The target was a PTS EIIA type-2 domain-containing protein from Bacillota.

Target sequence: MSQIDLAEVLVKEAVILDAGNVASKQMVFACLASQFKKAGVIRDTDEYIKSLEERESIGSTFMGNFIALPHGRSETVIRPGIGFLRCKEPFRYQSFDEEGDVRYVFMLAVSKGEEGSNEHLRVLASLARLLAHREFIEKLEQVETYEELLAIVKTCQQEIAG

Starting minibinder: MKFYYIAYYVNKDEEKEFDTVKEALEQVEKYIEELGDSPDEIVILFAIEEESGNIPILGIYIKKGGAYESRTLDILLEEEQ

All structures and outcomes here came from model predictions, and none was measured experimentally.

## Step 1

Predicted effect on affinity of p.Ala67Leu with p.Arg71Lys: strongly beneficial. Binder Ala67, on the fifth strand, had made no steady contact, whereas the longer leucine reached target Ala132, a plausible hydrophobic gain. In the binder's second helix, Lys71 stayed against target Glu98 and added a backbone hydrogen bond. Binder Glu15 also gained a salt bridge to target Arg122. Neither change could take sole credit, and the pair became the incumbent.

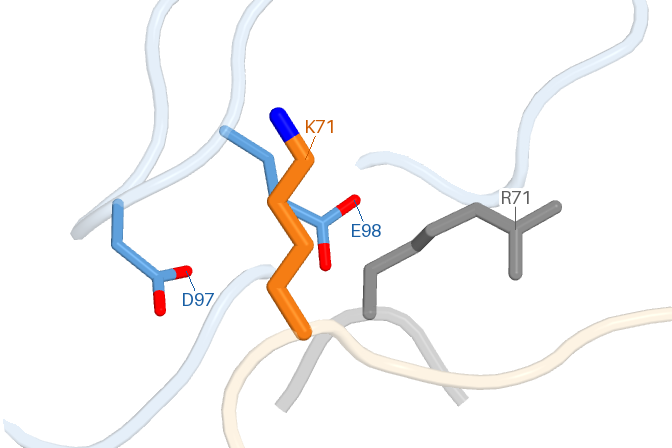
The p.Arg71Lys change beside target Asp97 and Glu98, with the old side chain gray, the new one orange and target residues blue. Each close-up shows one of several predicted models, with close polar atoms joined by dashes; the description keeps to bonds found in a majority of the models.

## Step 2

Honestly, the mutant with p.Val10Tyr, p.Phe46Tyr, p.Ser52Trp and p.Gly53Gln looked like a big step backward in predicted binding. The model could not place it reliably, so only the old contacts offered clues. Binder Phe46, on the third strand, had rested on target Leu121, Leu124 and Ala125, a greasy patch that might not welcome a hydroxyl. The binder's loop residues Val10 and Ser52 had touched target Arg129 and Arg73, respectively. The incumbent stayed.

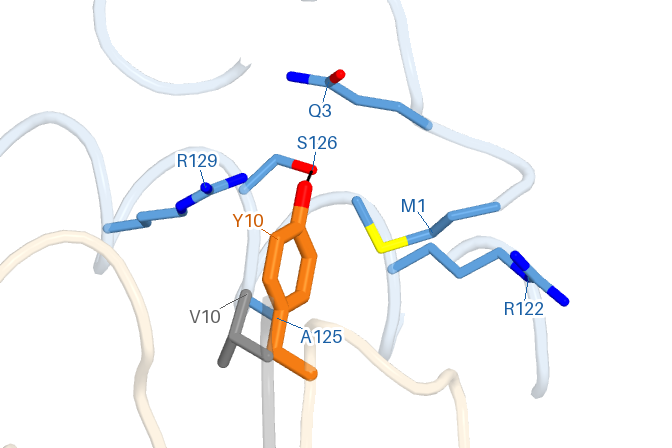
The p.Val10Tyr change near target Gln3, Ala125, Ser126 and Arg129.

## Step 3

Regarding the target, the variant with p.Asp40Ser and p.Ile55Asp was predicted to be a far worse binder than the incumbent. No trustworthy complex emerged. Binder Ile55, on the fourth strand, had nestled against target His120, Leu121 and Leu124, where burying a carboxylate would probably be costly. Binder Asp40, in a loop, had hydrogen-bonded to target His133, so its replacement could also have mattered. Both changes were dropped.

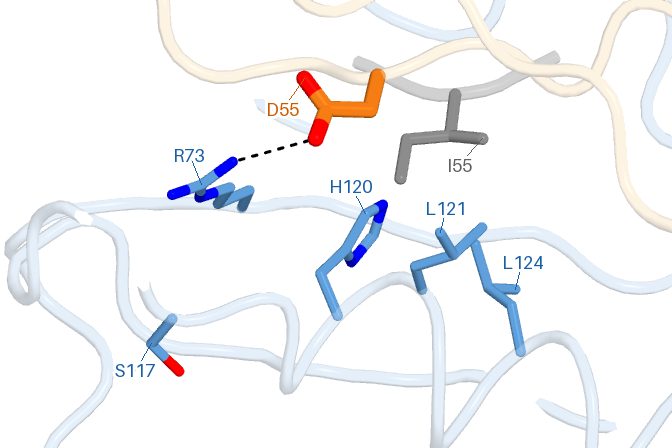
The p.Ile55Asp change near target His120, Leu121 and Leu124.

## Step 4

Seemingly, with p.Val10Ala, p.Ile42Leu, p.Gly66Val and p.Lys71Arg, predicted affinity was much lower than the incumbent's. The binding mode became uncertain. Binder Val10 and Ile42 had both leaned on target Arg129 from loops, and shrinking one while reshaping the other may have loosened that hold. Binder Gly66 had lacked a steady partner, and Arg71 was simply the starting residue restored. Nothing was kept.

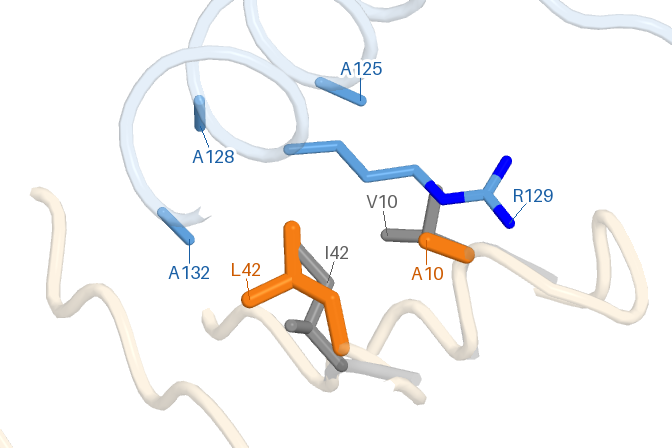
The p.Ile42Leu and p.Val10Ala changes laid onto the earlier pose, near target Ala125 and Arg129.

## Step 5

Consider p.Val10Tyr, p.Gly53Glu and p.Pro56Ile, which together improved predicted binding. Binder Val10 had touched only target Arg129. Tyrosine, offering a broad ring and a hydroxyl, spread across target Gln3, Ala125, Ser126 and Arg129, with a hydrogen bond to Ser126 and a backbone one to Gln3.

On the binder's fourth strand, Glu53 settled against the oppositely charged target Arg73, which glycine had only grazed. Binder Ile56 kept proline's contact with target Ile58 but not with Arg55. This trio became the incumbent, so Tyr10 alone seemed an unlikely explanation for step 2.

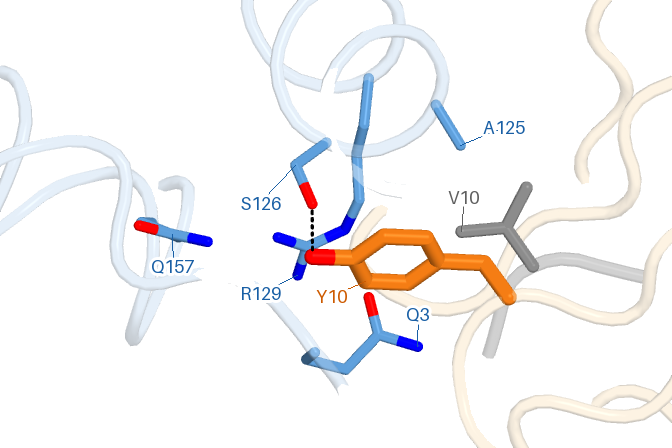
The p.Val10Tyr change among target Gln3, Ala125, Ser126 and Arg129.

## Step 6

Relative to the incumbent, the combination of p.Tyr10Ile, p.Asp13Leu, p.Asn54Tyr and p.Ile56Gly was predicted to bind far worse. It had no dependable docked structure. Leucine could not reproduce the salt bridge from binder Asp13, on the second strand, to target Arg122. The binder also gave up the Tyr10 hydroxyl, the Ile56 side chain that had met target Ile58, and the compact Asn54 beside target Arg55. Any of these might have hurt, and the incumbent stood.

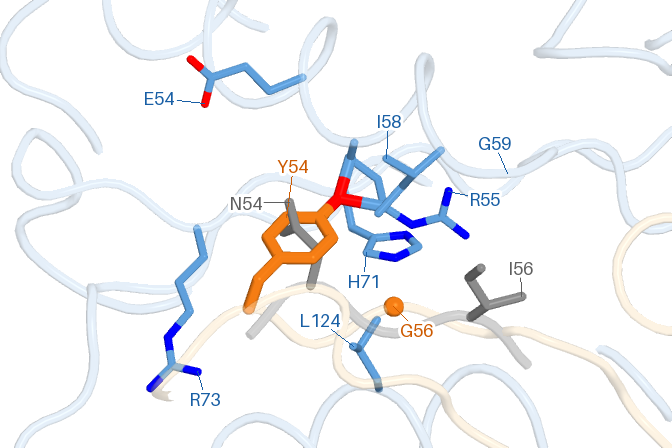
The p.Asn54Tyr and p.Ile56Gly changes near target Arg55 and Ile58.

## Step 7

Predicted effect on affinity of p.Tyr10Val, p.Leu67Ala and p.Lys71Arg: detrimental. All three restored starting residues. Binder Val10 retained only target Arg129, and Ala67 lost leucine's contacts with target Ala132 and His133. Binder Arg71 made a backbone hydrogen bond to target Glu98, so that bond did not require lysine. Lost packing at the other two positions seemed the likelier cause, and the reversions were discarded.

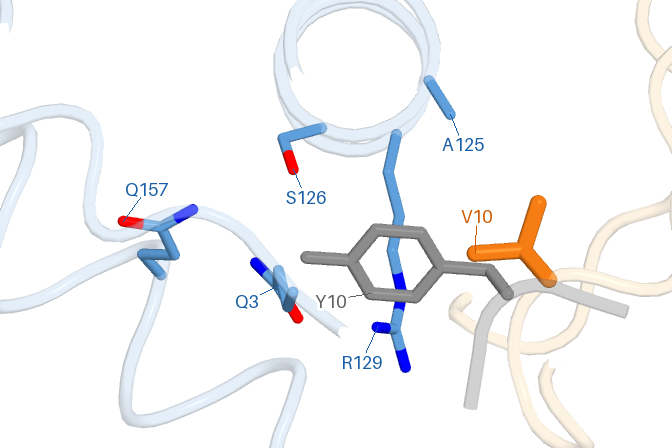
The p.Tyr10Val change near target Gln3, Ser126 and Arg129.

## Step 8

Honestly, the mutant with p.Phe18Tyr and p.Asp40Trp looked like a major setback in modelled binding. Binder Asp40 had formed a salt bridge with target Arg129 and touched Glu159 and Ile160, but tryptophan found no lasting partner here. Neighbouring binder Pro39 lost its backbone hydrogen bond to target His133, suggesting that the loop had disengaged. Binder position 18, on the second strand, had no steady target contact either way, though an indirect effect remained possible. The incumbent held.

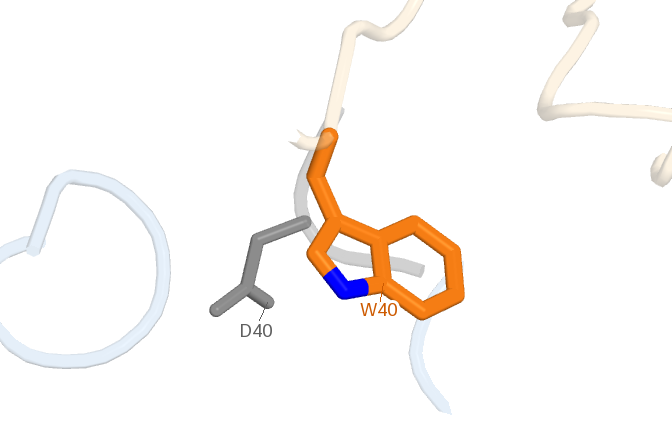
The p.Asp40Trp change with the old binder laid onto the new pose, and no target residue close enough to be drawn.

## Step 9

Regarding the target, the variant with p.Glu49Ala and p.Ile55Gln was expected to be a much weaker binder than the incumbent. Its placement was unreliable. As in step 3, a polar side chain replaced binder Ile55, which had faced target Leu121 and Leu124, hinting that this spot needed something hydrophobic. However, alanine also removed most of binder Glu49, a third-strand residue that had lain against target Ile58. Neither change survived.

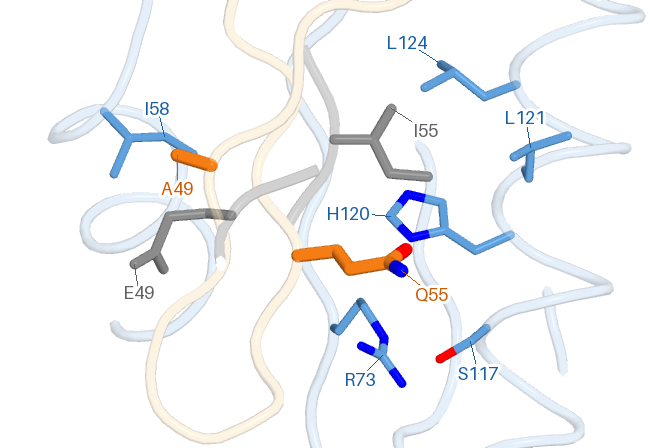
The p.Ile55Gln and p.Glu49Ala changes laid onto the earlier pose, near target Ile58, Leu121 and Leu124.

## Step 10

Seemingly, with p.Tyr10Asp, p.Glu53Gln, p.Leu67Val and p.Tyr68Trp, computed affinity fell far below the incumbent's. No convincing arrangement was found. The binder exchanged its Tyr10 ring for a small charged group, lost the charge facing target Arg73, shortened the residue on target Ala132 and enlarged the one on target Met63. Blame could not be apportioned, and all four were rejected.

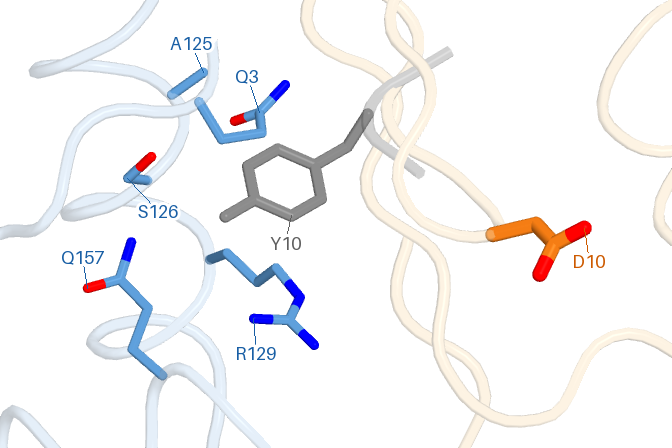
The p.Tyr10Asp change laid onto the earlier pose, near target Gln3, Ser126 and Arg129.

## Step 11

Consider p.Ile42Tyr, p.Asn54Gln, p.Ile55Met and p.Leu67Ala, which together greatly worsened predicted binding. Binder Tyr42 added a hydrogen bond to target His133, Gln54 added others to target Glu54 and Arg73, and Met55 preserved isoleucine's contacts. But binder Ala67 only brushed target Ala132, Pro39 lost its bond to target His133, and Asp40 lost some of its hold on target Glu159 and Ile160. The new hydrogen bonds apparently could not compensate, and the incumbent remained.

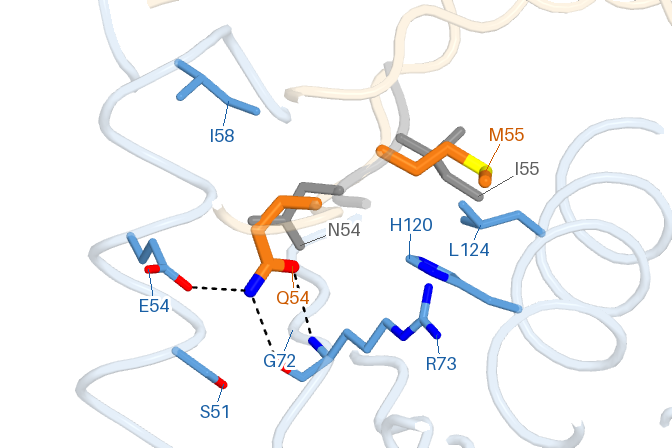
The p.Ile55Met and p.Asn54Gln changes near target Glu54, Arg73, His120 and Leu124.

## Step 12

Relative to the incumbent, the variant with p.Tyr10Met, p.Phe46Ile, p.Glu49Ala and p.Ile75Phe probably bound far worse, according to the model. Binder Met10 no longer met target Gln3 or Ser126, Ile46 kept target Leu121 but lost Ala125, and Ala49 fell short of target Ile58. In the binder's second helix, Phe75 lost even isoleucine's faint contact with target Asp97. The interface seemed to have thinned in several places, and the set was discarded.

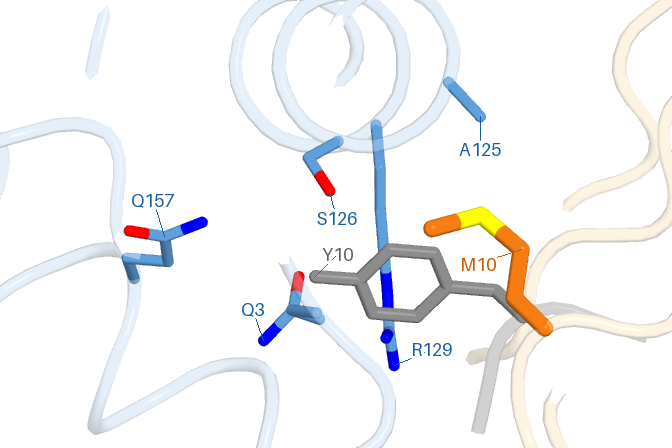
The p.Tyr10Met change near target Ala125, Ser126 and Arg129.

## Step 13

Predicted effect on affinity of p.Phe46Tyr with p.Glu49Ile: strongly detrimental. Binder Ile49 still touched target Ile58, but Tyr46 kept only target Leu121, losing Ala125. Elsewhere, binder Tyr8 left target Leu121 and Asp13 lost its salt bridge to target Arg122. A hydroxyl disturbing the hydrophobic patch would fit both this result and step 2, although that change was never tested alone. The incumbent was retained.

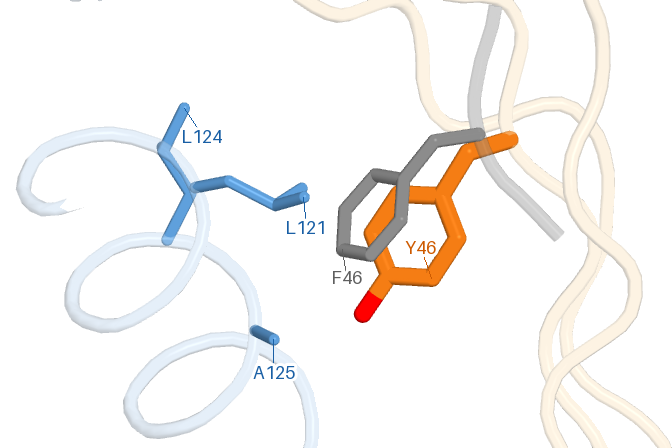
The p.Phe46Tyr change beside target Leu121, Leu124 and Ala125.

## Step 14

Honestly, the mutant with p.Tyr10Pro and p.Tyr68Phe looked like a wash in predicted binding. Binder Pro10 touched only target Arg129, while Phe68, on the fifth strand, added target Phe62 to the existing Met63 contact. Better hydrophobic packing there, or a stiffer loop, may have offset the lost tyrosine contacts. Tyr10 thus appeared replaceable in this combination, but the incumbent stayed.

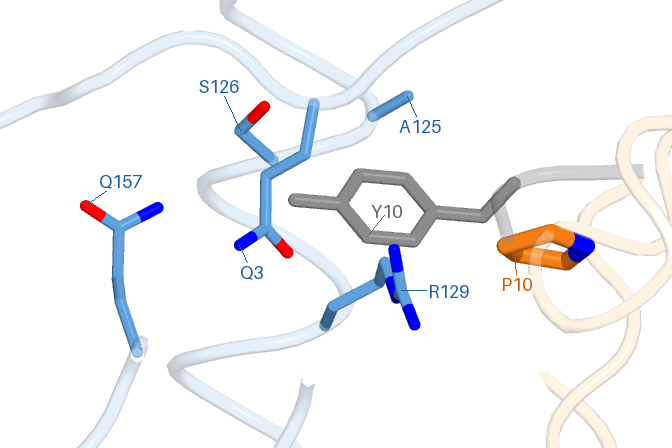
The p.Tyr10Pro change near target Ala125, Ser126 and Arg129.

## Step 15

Regarding the target, the variant with p.Asp40Leu, p.Glu53Asn and p.Ile60Leu was predicted to be about as good a binder as the incumbent. Binder Leu40 gave up the salt bridge but kept the backbone hydrogen bond to target Arg129 and still lay against Glu159 and Ile160, suggesting that the charge was dispensable. Binder Asn53 only skimmed target Arg73, and fourth-strand Leu60 matched isoleucine on target Ala128 and Ala132. None was carried forward.

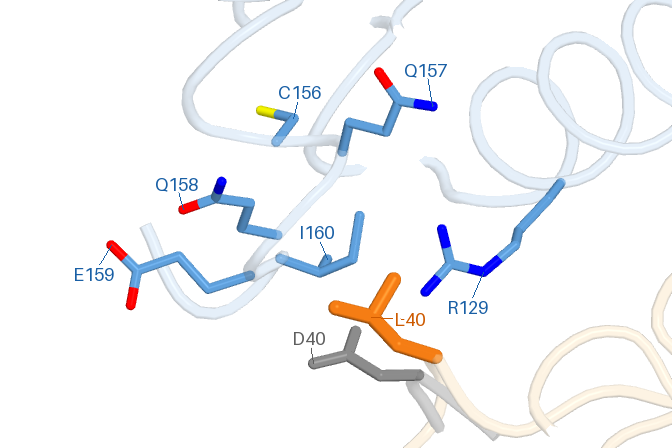
The p.Asp40Leu change near target Arg129, Glu159 and Ile160.

## Step 16

Seemingly, with p.Asp40Trp, p.Ile55Met, p.Ile57Leu and p.Gly66Ile, predicted affinity was higher than the incumbent's. Binder Trp40 kept the backbone bond to target Arg129 and laid its large ring among Arg129, Leu130, His133, Glu135 and Ile160, perhaps repaying the lost salt bridge with packing. Binder Met55 kept its backbone bonds and target His120 and Leu121, but lost Leu124. Binder Leu57 stayed on target Met63 and traded Leu124 for Ala128, while Ile66 had no steady partner.

The contacts did not explain why Trp40 engaged here but not in step 8, so it could not be credited alone. All four changes were kept.

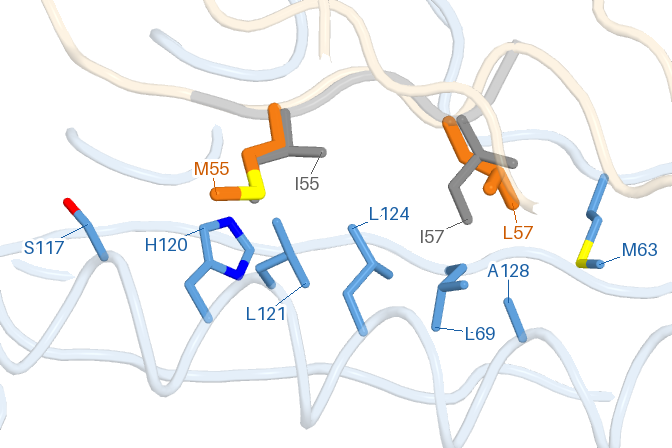
The p.Ile55Met and p.Ile57Leu changes near target Met63, His120, Leu121, Leu124 and Ala128.

## The final design and what the target wanted

The step 16 variant was the best overall, with a confidently modelled interface and far better predicted binding than the start. It carried p.Val10Tyr, p.Asp40Trp, p.Gly53Glu, p.Ile55Met, p.Pro56Ile, p.Ile57Leu, p.Gly66Ile, p.Ala67Leu and p.Arg71Lys.

Final sequence: MKFYYIAYYYNKDEEKEFDTVKEALEQVEKYIEELGDSPWEIVILFAIEEESENMILLGIYIKKGILYESKTLDILLEEEQ

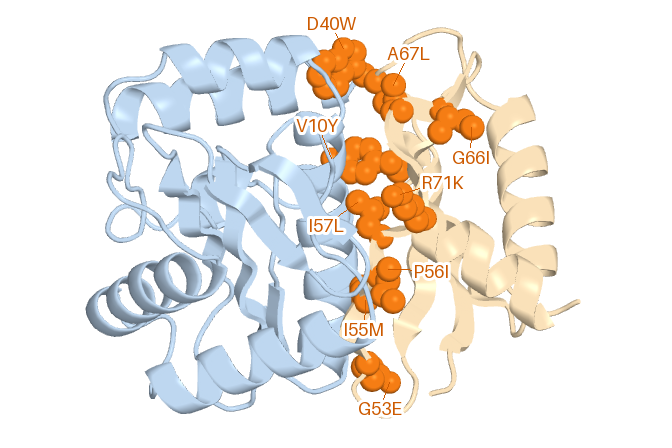
The whole final complex, with the target pale blue, the binder pale orange and side chains that differ from the start as orange spheres.

The predictions favored hydrophobic strand residues covering the target helix from His120 to Ala132. On the binder, that meant Phe46, isoleucine or methionine at 55, isoleucine or leucine at 57 and 60, and Leu67, with backbone hydrogen bonds from position 55 to target Arg55 and His71.

Around target Arg129, they favored Tyr10 and a binder residue 40 that stayed engaged, whether aspartate, leucine or, in the right company, tryptophan. At the edges, the best design paired binder Asp13 and Glu15 with target Arg122, and binder Glu53 with target Arg73. It also kept binder Glu49 and Ile56 on target Ile58, and an aromatic residue 68 on target Met63.

The things to avoid appeared to be polar side chains at binder position 55, replacing Phe46 or Glu49, and shortening Leu67. Every variant with one of these fared worse in the predictions, though each also carried other changes.